# Changing a nanobody against a bacterial DNA-binding response regulator

Our target is a bacterial DNA-binding response regulator.

Target sequence: MEKQEESRLLTVLSDRELEVLRQVALGFTSREISEKLALSPKTVDTYRQRAMEKLGLSHRSDLIRFALRAGLLENDA

Starting nanobody: QVQLQESGGGLVQAGGSLRLSCAASGSTSSIIDMGWYRQAPGKQREFVAISDDRMIVYAGSVKGRFTISRDNAKNTVYLQMNSLEPEDTAVYYCNVEANGEEYWGQGTQVTVSA

Folding the sequences together gives this model.
């Protein structure tokens, strides 16, 4: 039930916002994300801010909890 | 400028326990949260646990077995790992957000034998 609610909220994010959000939840720095996605660090920060605002989140701990509930951090194990 | 040093890793039999520590030094007054990630050979890094002033979050695979705690006076975070399984074998990394930046430790190896 919680996963369905958070998954529905993910639909307000662009593909880039979603990808940046996932990387932030995994603990990567803006520099690391910028290298992985071939974006500038300022662009990464912009996507991070937009995603957090769209979801109404302010702290990394909130983002990580949201990402877990939405299934963004699931591994094959 | 935050420096992190993990300790407490090692080899343990399945069902055993270990306690990891991560001490932060440097500009520690700006620390917002402290947490743990892990990476097993051939796998992507995964989230384990995080603590800030408001809440604690655990990955589902460790909830009920692992406990994160902080000693703010020492700027140290701990991970008590109980009921360890071979699947918990990984390098465990401390991670901290301070002043808008993320910092990583070097990692400490945890190996759980059957």
């Amino acid at each position: 039930m919680e996963k369905q609610e958070e998954s529905r909220l993910l639909t307000v994010l662009s593909d880039r916002e979603l990808e940046v959000l996932r990387q932030v939840a995994l603990g990567f720095t803006s520099r690391e994300i910028s290298e992985k996605l071939a974006l500038s660090p300022k662009t990464v920060d912009t996507y991070r801010q937009r995603a957090m605002e769209k979801l109404g989140l302010s702290h990394r701990s909130d983002l990580i909890r949201f990402a877990l509930r939405a299934g963004l951090l699931e591994n094959d194990a | 400028q935050v420096q992190l040093q993990e300790s407490g890793g090692g080899l343990v039999q399945a069902g055993g326990s270990l306690r990891l520590s991560c001490a932060a030094s440097g500009s520690t007054s700006s620390i917002i949260d402290m947490g743990w990630y892990r990476q097993a050979p051939g796998k992507q890094r995964e989230f384990v646990a995080i603590s800030d002033d408001r809440m604690i979050v655990y990955a589902g695979s460790v909830k009920g077995r692992f406990t994160i705690s902080r000693d703010n006076a020492k700027n140290t975070v701990y991970l008590q790992m109980n009921s360890l399984e071979p699947e918990d074998t990984a390098v465990y990394y401390c991670n901290v957000e301070a002043n808008g930046e993320e910092y990583w430790g070097q990692g400490t190896q945890v190996t759980v034998s059957a």

Every structure and binding effect we discuss is computed by a model, not measured.

## Asp33→Ser and Ala98→Val

Introduced into the starting binder, Asp33→Ser and Ala98→Val are a large setback for predicted binding. Asp33, in CDR1, forms a salt bridge with the target's Arg60, while Ala98, in CDR3, has no lasting contact. Serine removes that charge, but the model cannot place this design reliably, so we have no new contacts to inspect.

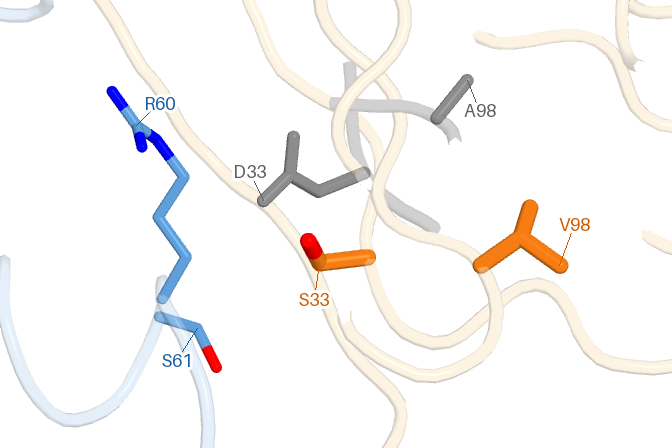
Asp33→Ser and Ala98→Val near the target's Arg60 and Ser61, with old side chains gray, new ones orange and target residues blue. The close-ups each come from a single predicted structure, whose polar contacts are dashed; the text counts only contacts that most of the models share.

## Asp33→Ser

Predicted binding after Asp33→Ser alone is far worse than that of the current lead, still our starting sequence. Ser33 loses touch with the target's Arg60, and the binder's Glu97 gives up its own salt bridge there. The binder's Tyr37 and Glu102 pick up the arginine, apparently without making up the loss.

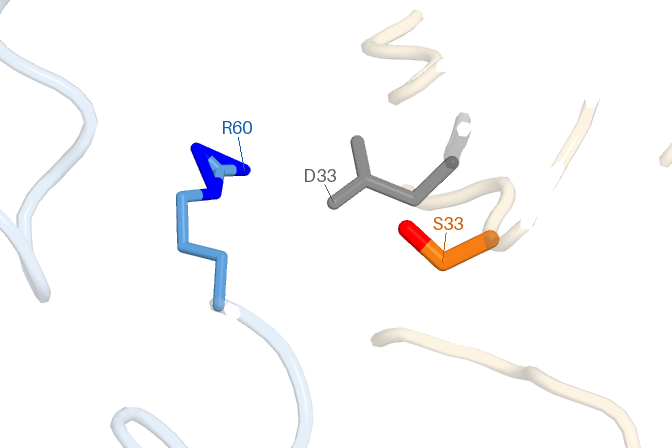
Asp33→Ser beside the target's Arg60.

## Gly100→Tyr and Glu102→Asp

So, Gly100→Tyr with Glu102→Asp versus the current lead: this design is expected to bind far more weakly. In CDR3, Gly100 has no regular partner, while Glu102 rests against the target's Thr29 and pairs with its Arg48. We add a ring and shorten an acid at once, and the resulting placement is too uncertain to separate their effects.

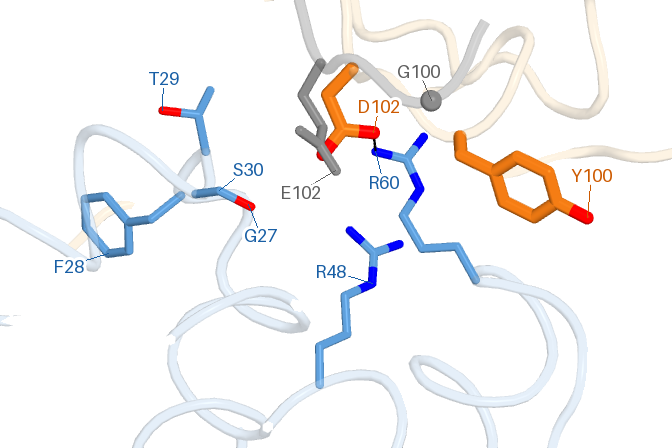
Gly100→Tyr and Glu102→Asp, with the target's Thr29, Arg48 and Arg60.

## Asn95→Gln and Val96→Arg

When Asn95→Gln and Val96→Arg enter CDR3, the modelled complex is much weaker. Asn95 hydrogen-bonds to the target's Arg60, whereas the longer glutamine only leans on it. Val96 grazes that arginine, and Arg96 finds no partner. The binder's Asp33 also loses its salt bridge, so the pair may unsettle the polar network around Arg60.

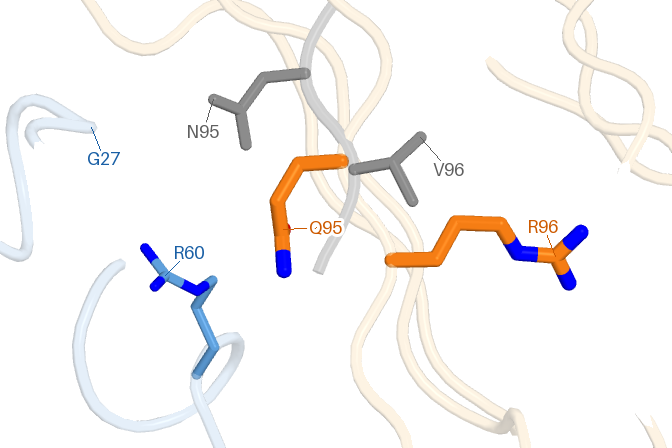
Asn95→Gln and Val96→Arg near the target's Gly27 and Arg60.

## Met55→Gln and Glu102→Asp

What Met55→Gln and Glu102→Asp do, basically, is reduce predicted binding. Met55, in CDR2, lies against the target's Ser61, Asp62 and Arg65, and glutamine hydrogen-bonds to them. Meanwhile, Asp102 leaves the target's Thr29 and Arg48 for a salt bridge with Arg60. New hydrogen bonds need not pay off, since polar groups must shed water to form them, but either change could be responsible.

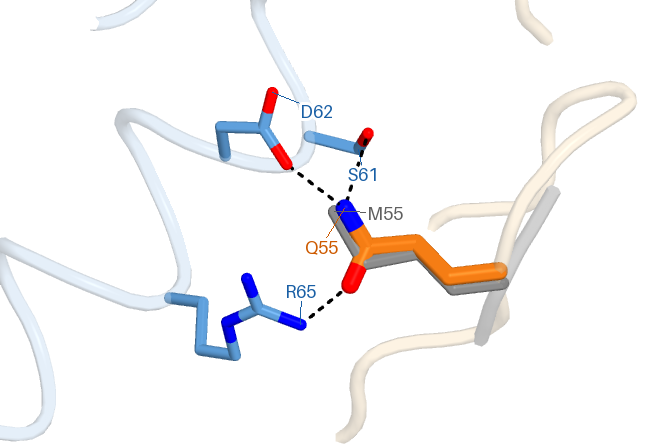
Met55→Gln beside the target's Ser61, Asp62 and Arg65.

## Arg54→Ser and Glu102→His

According to the prediction, Arg54→Ser and Glu102→His make the binder worse at holding the target. Arg54, in CDR2, touches the target's His59 and pairs with its Asp62; serine does neither. His102 sits against the target's Thr29 and Arg60 but drops the bridge to Arg48. Lost charge pairing is a plausible cost at either position.

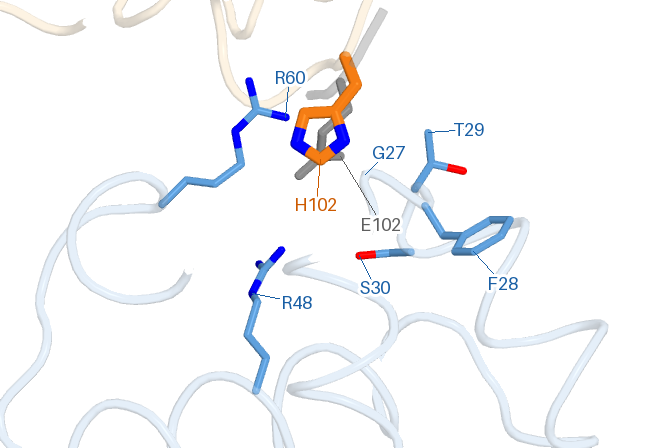
Glu102→His, with the target's Thr29, Arg48 and Arg60.

## Asp33→Glu

In this binder, Asp33→Glu is a major setback for computed binding. Glutamate keeps the charge that pairs with the target's Arg60, yet the model no longer settles on a docking position. Charge alone seems insufficient, and the extra methylene may spoil the geometry.

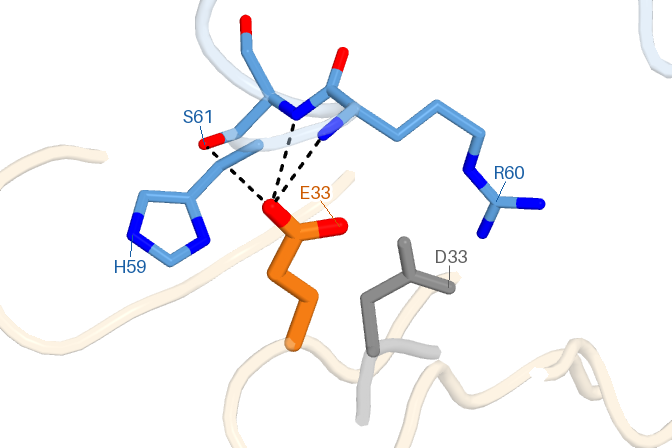
Asp33→Glu near the target's His59, Arg60 and Ser61.

## Asp33→Tyr

Binding after Asp33→Tyr is predicted to fall far below that of the current lead. A bulky, neutral ring cannot reproduce aspartate's salt bridge with the target's Arg60. It may also crowd the site, though the structure is too uncertain to tell.

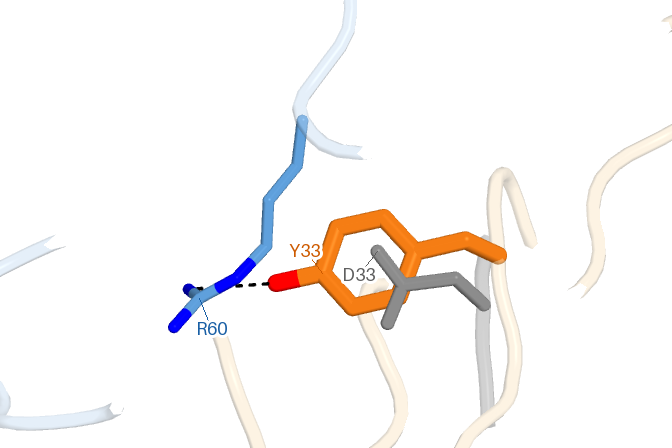
Asp33→Tyr beside the target's Arg60.

## Asp33→Ser and Glu102→Asp

Now, Asp33→Ser with Glu102→Asp versus the current lead: this design is predicted to bind tighter. Ser33 only brushes the target's Arg60, but Asp102 leaves Thr29 and bridges the target's Arg48 and Arg60 together. The binder's Tyr37 hydrogen-bonds to Arg60 as Asn95 lets go, and its Ile32 and Gln44 meet the target's His59 and Leu26, respectively.

Remember that Ser33 alone fares badly, so Asp102 makes the difference in this background. The earlier Asp102 designs keep Asp33, and perhaps those acids compete for Arg60, although each design has another change too. We carry Ser33 and Asp102 forward.

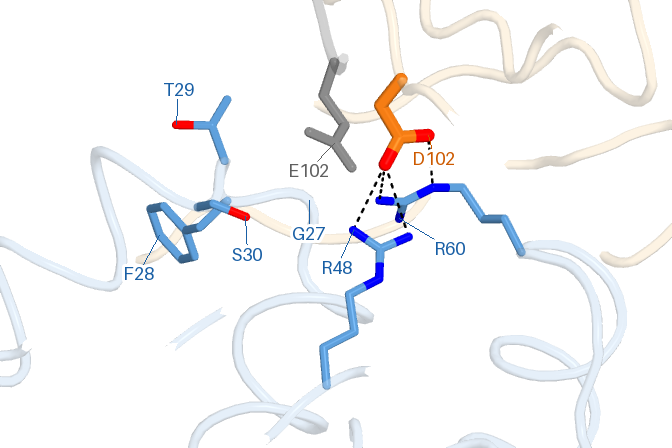
Glu102→Asp, with the target's Thr29, Arg48 and Arg60.

## Asp52→Asn and Arg54→Lys

When Asp52→Asn and Arg54→Lys are introduced into CDR2, the predicted complex is far weaker than the current lead's. Asn52 preserves aspartate's hydrogen bond to the target's Ser61. Lys54, however, loses arginine's hydrogen bond to that serine and its salt bridge with the target's Asp62. Arginine's broad guanidinium group may matter here, but so may the charge removed at position 52.

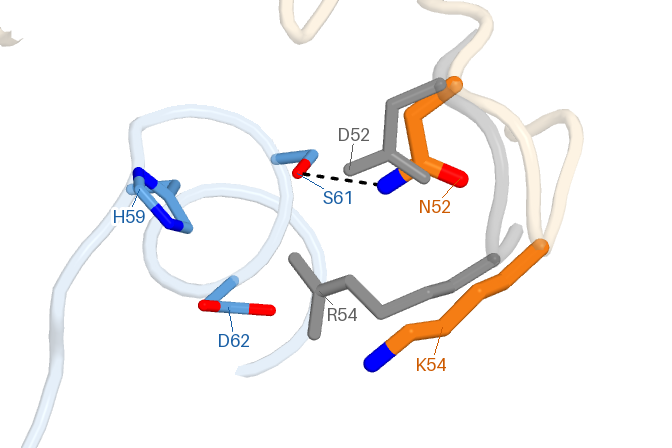
Asp52→Asn and Arg54→Lys near the target's His59, Ser61 and Asp62.

## Asn95→Met

What Asn95→Met does is sharply reduce modelled binding. In the current lead, Asn95 only skims the target's Arg60, and methionine presses against it. Other contacts appear, yet the binder's Arg54 loses its hydrogen bond to the target's Ser61. The contacts do not clearly explain so large a drop; as with glutamine, a longer side chain may fit poorly.

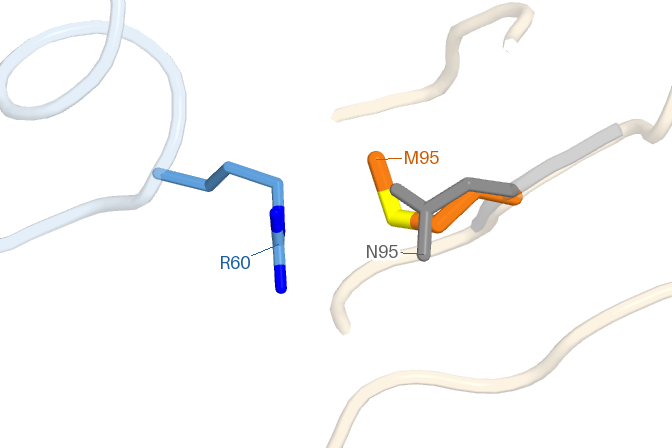
Asn95→Met beside the target's Arg60.

## Ala98→Val and Gly100→Tyr

According to the prediction, Ala98→Val and Gly100→Tyr make the binder better at holding the target. Position 98 still has no lasting contact, but Tyr100 now lies against the target's His59, offering a surface glycine lacks. The ring is the visible explanation, though valine could help shape CDR3. Each appears earlier in a losing pair, so context seems to matter. We keep both.

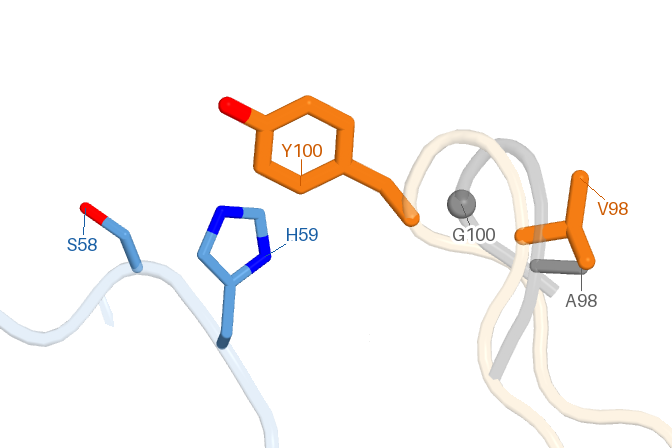
Ala98→Val and Gly100→Tyr near the target's Ser58 and His59.

## Glu97→Gln and Asp102→Phe

Introduced into the current lead, Glu97→Gln and Asp102→Phe are a severe setback for predicted binding. Glu97 hydrogen-bonds to the target's His59 and the backbone of Arg60, while Asp102 pairs with its Arg48 and Arg60. The new design has no dependable docking arrangement, plausibly because CDR3 loses acids that face a positive patch.

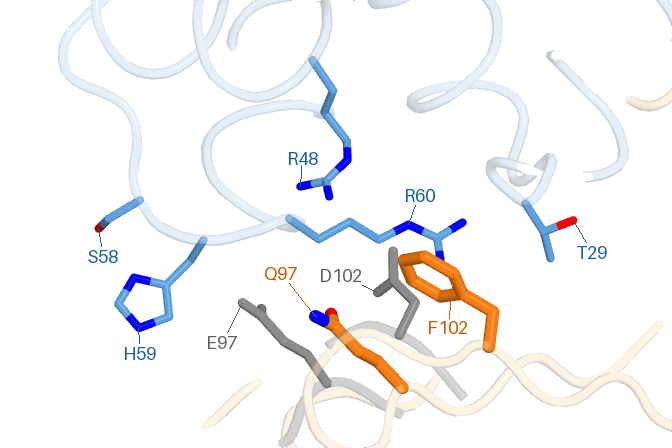
Glu97→Gln and Asp102→Phe, with the target's Arg48, His59 and Arg60.

## Tyr58→His and Asp102→His

Expected binding after Tyr58→His and Asp102→His is much worse than the current lead's. Tyr58, in CDR2, hardly reaches the target's Leu68, whereas Asp102 holds its Arg48 and Arg60. The new contacts are uncertain. Histidine cannot supply the negative charge, making position 102 the likelier cause, though we cannot exclude position 58.

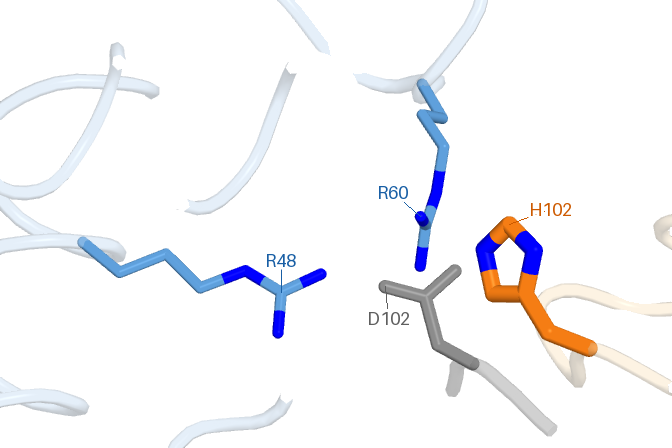
Asp102→His beside the target's Arg48 and Arg60.

## Ile56→Pro

So, Ile56→Pro versus the current lead: the proline design is computed to bind tighter. Neither residue keeps contact with the target, but the surroundings shift. The binder's Asp52 gains a salt bridge with the target's Arg65 and settles against Ser61, while Met55 eases off those residues. Framework Phe47 reaches the target's Leu73. Proline restricts the backbone, so it may act by reshaping CDR2. We keep it.

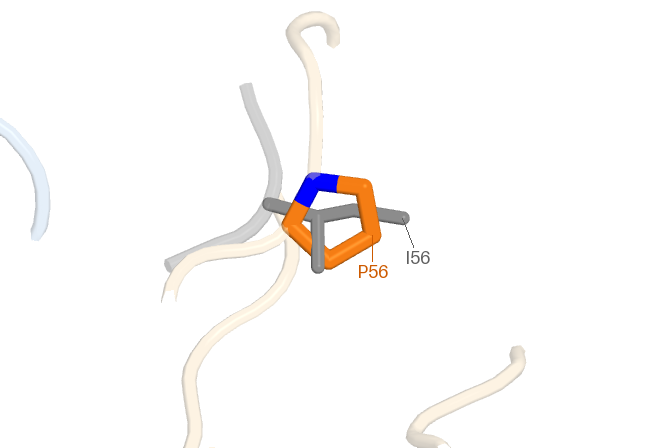
Ile56→Pro, with no target residue close enough to be drawn.

## Tyr100→Phe

When Tyr100→Phe is introduced, the predicted complex is about as tight as before. Either ring rests against the target's Ser58 and His59, suggesting that the hydroxyl adds little. The current lead keeps tyrosine.

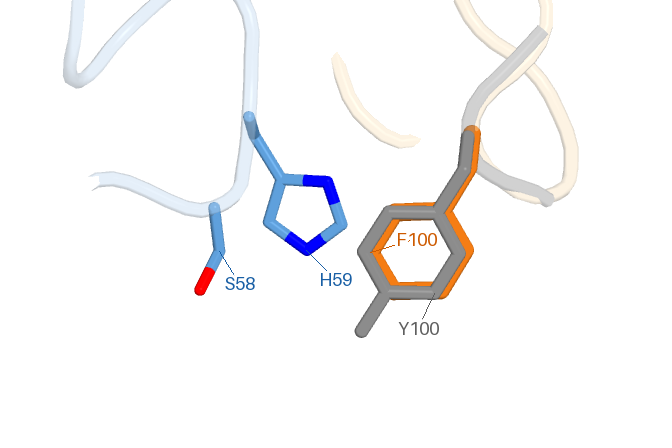
Tyr100→Phe beside the target's Ser58 and His59.

## What this target wants from a binder

Our best design combines Asp33→Ser, Ile56→Pro, Ala98→Val, Gly100→Tyr and Glu102→Asp. It is predicted to bind far better than the start, with a confidently modelled interface.

Final sequence: QVQLQESGGGLVQAGGSLRLSCAASGSTSSIISMGWYRQAPGKQREFVAISDDRMPVYAGSVKGRFTISRDNAKNTVYLQMNSLEPEDTAVYYCNVEVNYEDYWGQGTQVTVSA

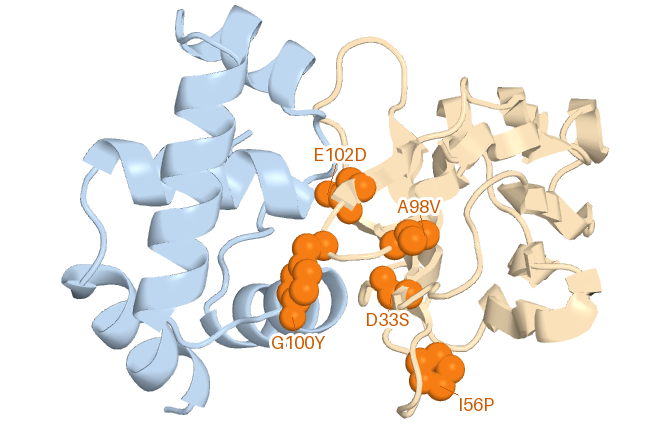
The final complex, with the target pale blue, the binder pale orange and side chains that differ from the start as orange spheres.

The predictions favor, first, a short acid at binder position 102, facing the target's Arg48 and Arg60, in combination with Ser33. Nearby, they favor Glu97 and an aromatic ring at position 100 against the target's His59.

In CDR2, they favor complementary charges: Asp52 for the target's Arg65 and Arg54 for its Asp62, with Pro56 probably shaping the loop. The framework, unchanged throughout, supplies aromatic surfaces. Phe47 covers the target's Ile64, Leu68 and Leu73, while Tyr37 and Trp104 meet its Gly27 and Arg60.

The predictions argue against longer side chains at binder positions 33 and 95, and against removing Asp33 while position 102 remains glutamate. They also disfavor replacing Arg54 or neutralizing positions 52, 97 and 102, although that evidence comes from paired changes.